Interviewer: What is the target?

Designer: GreA, a bacterial transcription elongation factor.

Interviewer: Here is its sequence: MSTEYLTKQGFKKLQDELDMLRNVRRKEIAERLREAAENSLGEFVEDPEFEAAKNEQSFVEGRIKELEILLANATLIEEHKGRRKSDVVEIGSKVTIQQGRRKPEEYMIVGAAEANPREGKISHESPLGSALLGKKEGDKADIDAPSGAFSVKITKVI

And here is the starting binder: GPLTPRQRRLLQRYLARFQAEYEESKEDYELAAMLSGNKRQEARLKQMIEFLARYIRMAQAALAQ

This is the structural model for those sequences.
């Protein structure tokens, strides 16, 4: 079990996610399970809606457990008072990348515990994040992801 | 066996939900695999995708009868 260093803001965001999962998602899943049980298909050997809801429950409960362990073992660190602009990609950098002629995408490199791909926060340990670390504006980065290898150009680093 | 009209309508609603969840789960898996690096989350998403694919096929077969 690894120790995670979090800023106060990062800890709060993860706690908010945990609270949302506990207080909102669990209730939604319980309702889905209840409705599936009331709407049984009878002779259908497997109840697909009930099984789908059970699968979703397992997914949510897994994330809850992960967050509980993470937050229980996190060490809070002080936030910087200010930060100089850097041309080198590091944890905390905002990086704009472009794959070929596709639209540019902006990501922030964060610690694994603060990763949230849908918010554009990628883990420094992920295939994309690790490939970007240490690079500079103008560099190309080669990514070896499970879905296949590809390259991007770093067009901006903040 | 043959589905009643009520059972058919219910299964059609489930099929639509499963298809939406399947596409969302595939997108989540791709994002997690590239951007998160959380292998436990990846494995669970892959399992969910396979589960939904199976149930989509079953629902489609039942509705085709």
């Amino acid at each position: 079990m690894s120790t995670e260093y979090l800023t106060k803001q990062g800890f709060k965001k993860l706690q908010d996610e945990l609270d949302m999962l506990r207080n909102v998602r669990r209730k939604e899943i319980a309702e889905r399970l209840r409705e599936a049980a009331e709407n049984s298909l009878g002779e259908f050997v497997e109840d697909p809606e009930f099984e789908a809801a059970k699968n979703e429950q397992s997914f949510v409960e897994g994330r809850i457990k992960e967050l509980e362990i993470l937050l229980a073992n996190a060490t809070l660190i002080e936030e910087h008072k200010g930060r100089r602009k850097s041309d080198v990609v590091e944890i905390g950098s905002k990086v704009t990348i472009q794959q070929g002629r596709r639209k540019p995408e902006e990501y922030m490199i964060v610690g694994a515990a603060e990763a949230n791909p849908r918010e554009g926060k990628i883990s420094h340990e992920s295939p994309l994040g690790s490939a970007l670390l240490g690079k500079k504006e103008g560099d190309k980065a080669d990514i070896d992801a499970p879905s296949g290898a590809f390259s991007v150009k770093i067009t901006k680093v903040i | 066996g043959p589905l009643t009209p009520r059972q058919r309508r219910l299964l059609q609603r489930y099929l639509a939900r499963f298809q939406a969840e399947y596409e969302e789960s595939k997108e989540d898996y791709e994002l997690a695999a590239m951007l998160s690096g959380n292998k436990r989350q990846e494995a669970r998403l892959k399992q969910m995708i396979e589960f939904l694919a199976r149930y989509i096929r079953m629902a489609q077969a039942a509705l085709a009868q």

What is the site like?

Designer: It spans helices, strands and loops, with both charged and nonpolar residues. Every structure and change in binding here is a prediction, not a measurement. The starting design has no reliable pose.

Interviewer: The first step swaps M34->R in the binder's first helix and Y55->F in its second. What happens?

Designer: The pair is expected to hurt. There is still no trustworthy pose, so contacts cannot explain why.

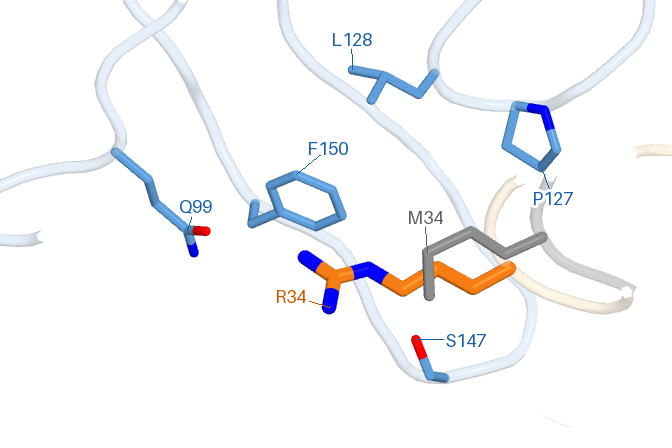
M34->R near target P127, L128 and F150, with the old side chain gray, the new one orange and target residues blue. Dashes in these pictures mark polar contacts in a single prediction; the text follows the consensus of the predictions, so the two can differ.

Interviewer: What about L11->E and E27->N, both in the first helix and without established contacts?

Designer: This is a poorer predicted binder, again without a dependable pose. The start remains the parent sequence, the best so far.

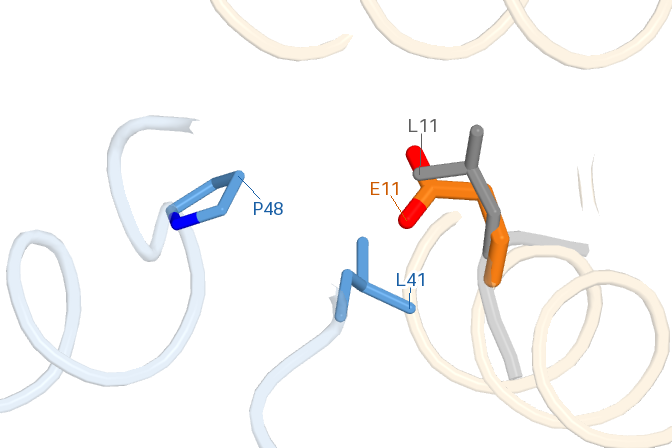
L11->E near target L41 and P48.

Interviewer: And L3->P in the opening loop with M34->L, where contacts are likewise unknown?

Designer: These are predicted to strengthen binding, and both are kept. A credible pose appears, with P3 against target F44 and L34 against target L128 and F150. Nonpolar anchors at two separate spots may settle the binder, though neither swap can be credited alone.

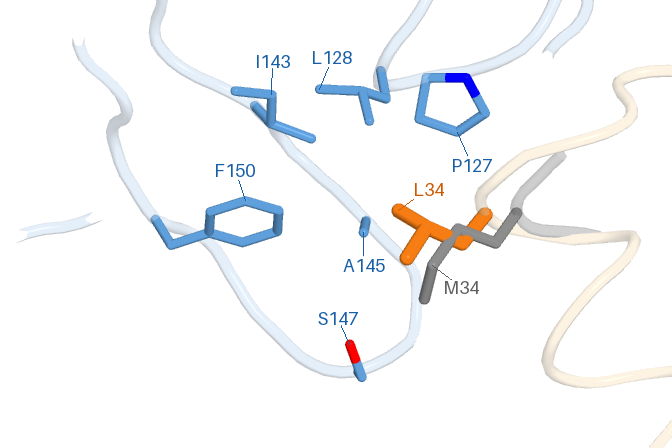
M34->L with target L128, I143 and F150.

Interviewer: Next come F51->V and Y55->L in the second helix. F51 rests on target N55, while Y55 touches target E51 and A52 and hydrogen-bonds to the E51 backbone.

Designer: They are expected to help and join the parent sequence. V51 still meets N55. L55 gives up the hydrogen bond but adds target P48 to its packing. Smaller aliphatic side chains perhaps sit more snugly on this helix.

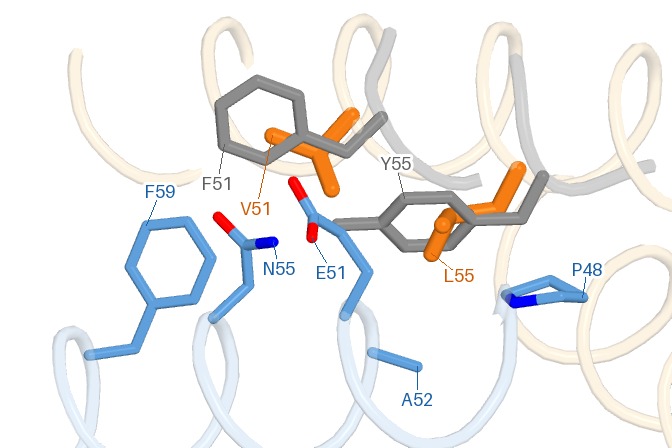
Y55->L and F51->V with target P48, E51, A52 and N55.

Interviewer: How about Y14->F and M48->T? Y14 lies against target L41 and E49, and M48 against target F59.

Designer: Predicted binding is about unchanged, so the parent sequence stays. F14 keeps both contacts, suggesting the hydroxyl is dispensable. T48 trades F59 packing for a hydrogen bond to target N55, possibly an even exchange.

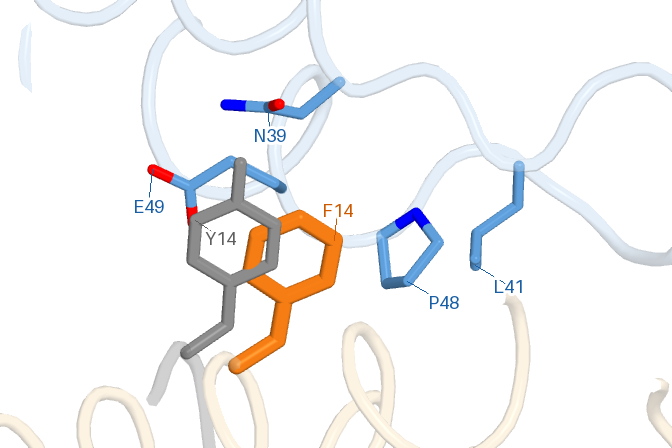
Y14->F with target L41 and E49.

Interviewer: Then E27->R and L35->I, in the first helix. E27 forms a salt bridge with target R118. L35 contacts target Y107, P117, I122 and L128, and its backbone bonds to S123 and S126.

Designer: Little difference is predicted, and neither is adopted. R27 has no lasting contact, while I35 loses L128 but retains the backbone bonds. The salt bridge appears not to be essential.

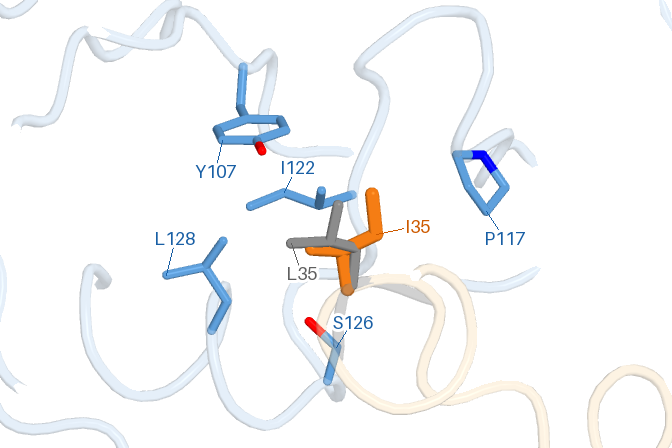
L35->I with target Y107, P117, I122 and L128.

Interviewer: What of Y14->Q with R17->Y? Y14 touches target L41 and E49, and R17 pairs with E49 while lying near positive target R32.

Designer: They are predicted to weaken binding greatly. Q14 only grazes target P48 and E49, and Y17 finds no steady partner. Losing both ring packing and the salt bridge probably loosens the first helix.

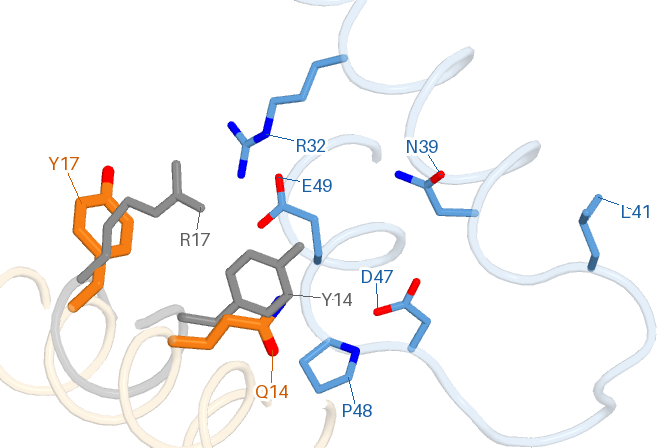
Y14->Q and R17->Y with target R32, L41, P48 and E49.

Interviewer: Now R44->Y and L55->K, in the second helix. R44 forms a salt bridge with target E66, close to R63, and L55 sits on target P48, E51 and A52.

Designer: The result is a far poorer predicted binder, with no reliable pose. Removing a charge pair while putting a charge on a packing surface could account for that.

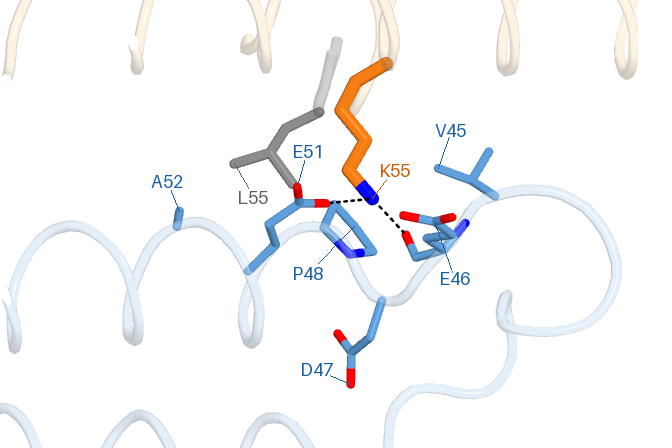
L55->K near target P48, E51 and A52.

Interviewer: Next are L35->G and, at the binder's tail, Q65->R. L35 has its nonpolar contacts and two backbone bonds, while Q65 just brushes target F44.

Designer: Together they are predicted to boost binding, and they carry forward. G35 sheds the packing but keeps the backbone bond to target S123, and R65 still only brushes F44. Elsewhere, binder Q7 gains contacts with target L41 and F44, and L10 with L41. Glycine may let the whole helix settle differently.

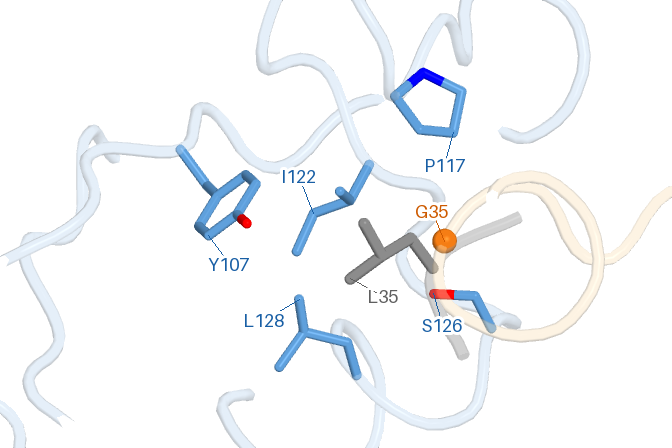
L35->G with target Y107, P117, I122 and S126.

Interviewer: And E23->A with R40->K, one in each helix? E23 has no steady contact, and R40 hardly reaches target E66.

Designer: This is a better predicted binder and becomes the parent sequence. Neither new residue holds a contact, though binder R65 gains a hydrogen bond to the target F44 backbone. Any benefit seems indirect, and the contacts leave it largely unexplained.

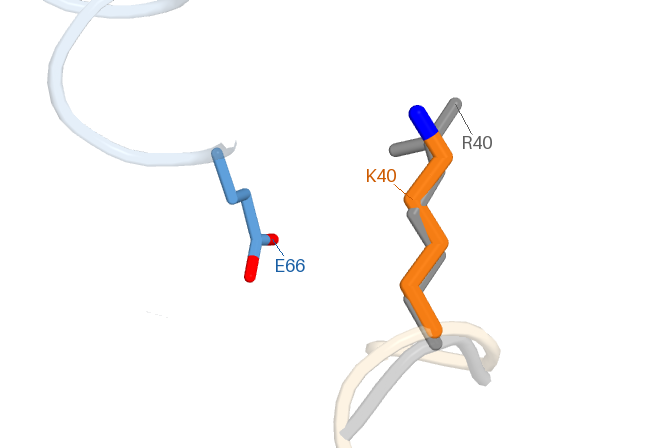
R40->K near target E66.

Interviewer: What about E21->L and L34->I? E21, in the first helix, pairs with target R32 near negative E56. L34 packs with target L128 and F150, its backbone bonding to S126 and L128.

Designer: They are expected to hurt badly. L21 touches E56 but cannot form the salt bridge. I34 keeps the backbone bonds yet loses F150, perhaps because it branches closer to the backbone. Either loss could be responsible.

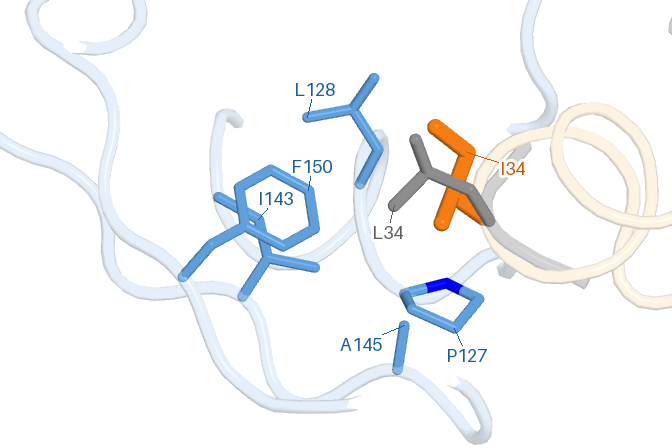
L34->I with target P127, L128 and F150.

Interviewer: Then R6->S and R44->L. R6, early in the first helix, hydrogen-bonds to the target S40 backbone. R44 now lies across target F59 and G62 as well as pairing with E66.

Designer: These are predicted to diminish binding sharply. S6 has no stable contact, and L44 preserves the packing without the salt bridge. Arginine's long reach and polar tip probably matter at one or both positions.

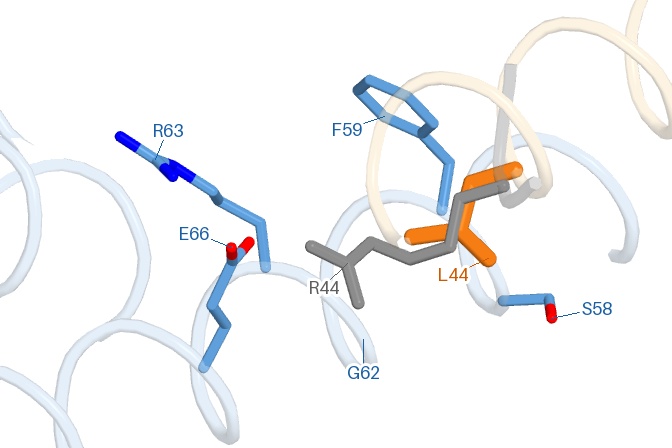
R44->L with target F59, G62, R63 and E66.

Interviewer: Suppose G35->L and L55->Y restore the starting residues. G35 currently bonds through its backbone to target S123 and S126, and L55 covers target P48, E51 and A52.

Designer: That gives a much poorer predicted binder. L35 touches only target P117, with both backbone bonds gone, and Y55 loses A52. Leucine allowed those bonds earlier, so the pose probably shifts in response to the combination.

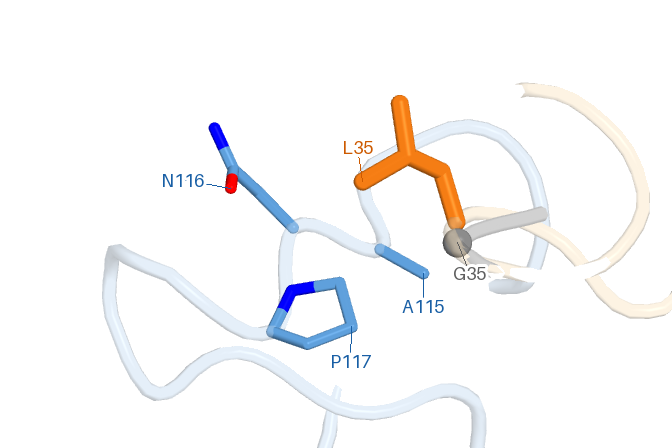
G35->L near target A115, N116 and P117, with the old binder laid onto the new pose.

Interviewer: How about G35->R with R44->D? The parent has G35's two backbone bonds, plus R44's packing and its salt bridge to target E66.

Designer: The pair is predicted to weaken binding severely. R35 keeps the backbone bonds and adds contacts with target Y107, P117 and I122. D44 touches only target F59, and its negative charge would suit E66 poorly. Binder R6, Q7 and L10 also lose contacts, so local gains may come at a distant cost.

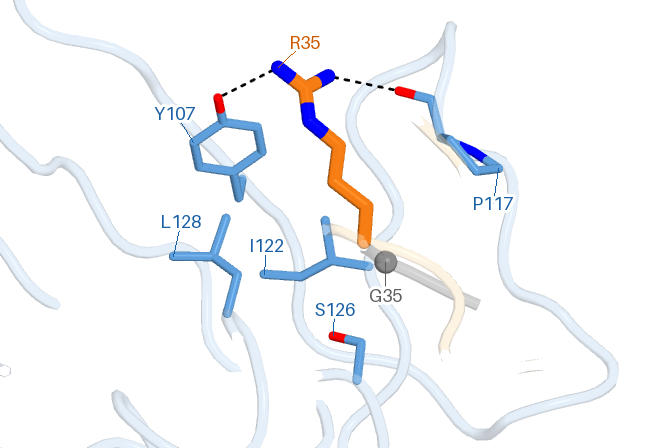
G35->R with target Y107, P117, I122 and S126.

Interviewer: And E24->N with R65->M? E24, in the first helix, skims target R118. R65 rests on target F44 and hydrogen-bonds to its backbone.

Designer: They are expected to hurt. N24 gains a hydrogen bond to R118, but M65 has no steady contact. The released tail plausibly outweighs that gain.

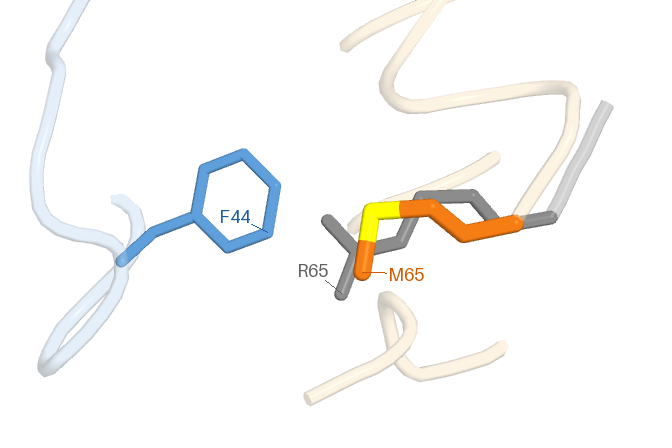
R65->M near target F44.

Interviewer: What about G35->F and Q47->K? G35 makes only its backbone bonds, and Q47, in the second helix, lightly touches target N55.

Designer: These are predicted to diminish binding. F35 keeps those bonds and packs against target Y107, P117, I122 and L128, while K47 meets F59. Yet binder Q7 again loses target F44, and L10 loses L41, hinting that bulk at 35 shifts the helix.

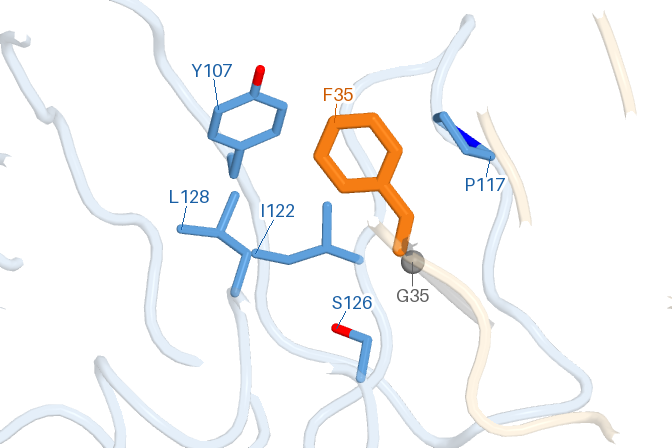
G35->F with target Y107, P117, I122 and L128.

Interviewer: Which design comes out best overall?

Designer: The one from step ten, a far better predicted binder than the start, with a confident modelled interface. It carries L3->P, E23->A, M34->L, L35->G, R40->K, F51->V, Y55->L and Q65->R.

Its sequence is: GPPTPRQRRLLQRYLARFQAEYAESKEDYELAALGSGNKKQEARLKQMIEVLARLIRMAQAALAR

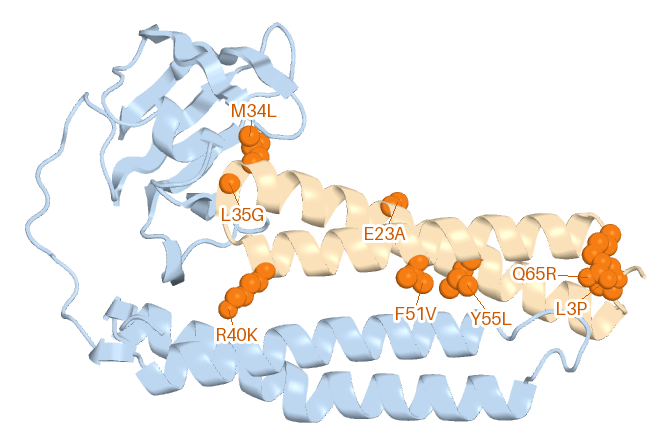
The final complex, with the target pale blue, the binder pale orange and side chains that differ from the start as orange spheres.

Interviewer: So what does this target want from a binder?

Designer: Swaps came in pairs, so individual preferences are inferences. The predictions favor nonpolar contacts at several spots: binder P3, L10 and L11 around target L41 and F44, an aromatic ring at 14 against target E49, leucine at 34 against target L128 and F150, and compact aliphatic residues at 51 and 55 on the target helix. At 35 they favor glycine, with the backbone of binder 34 and 35 bonding to target S123, S126 and L128.

They also favor binder R17, E21 and R44 pairing with target E49, R32 and E66, respectively, and arginines at 6 and 65 reaching the target backbone at S40 and F44. They argue against removing those salt bridges, putting lysine or an aromatic ring at 55, or filling position 35 merely to add contacts.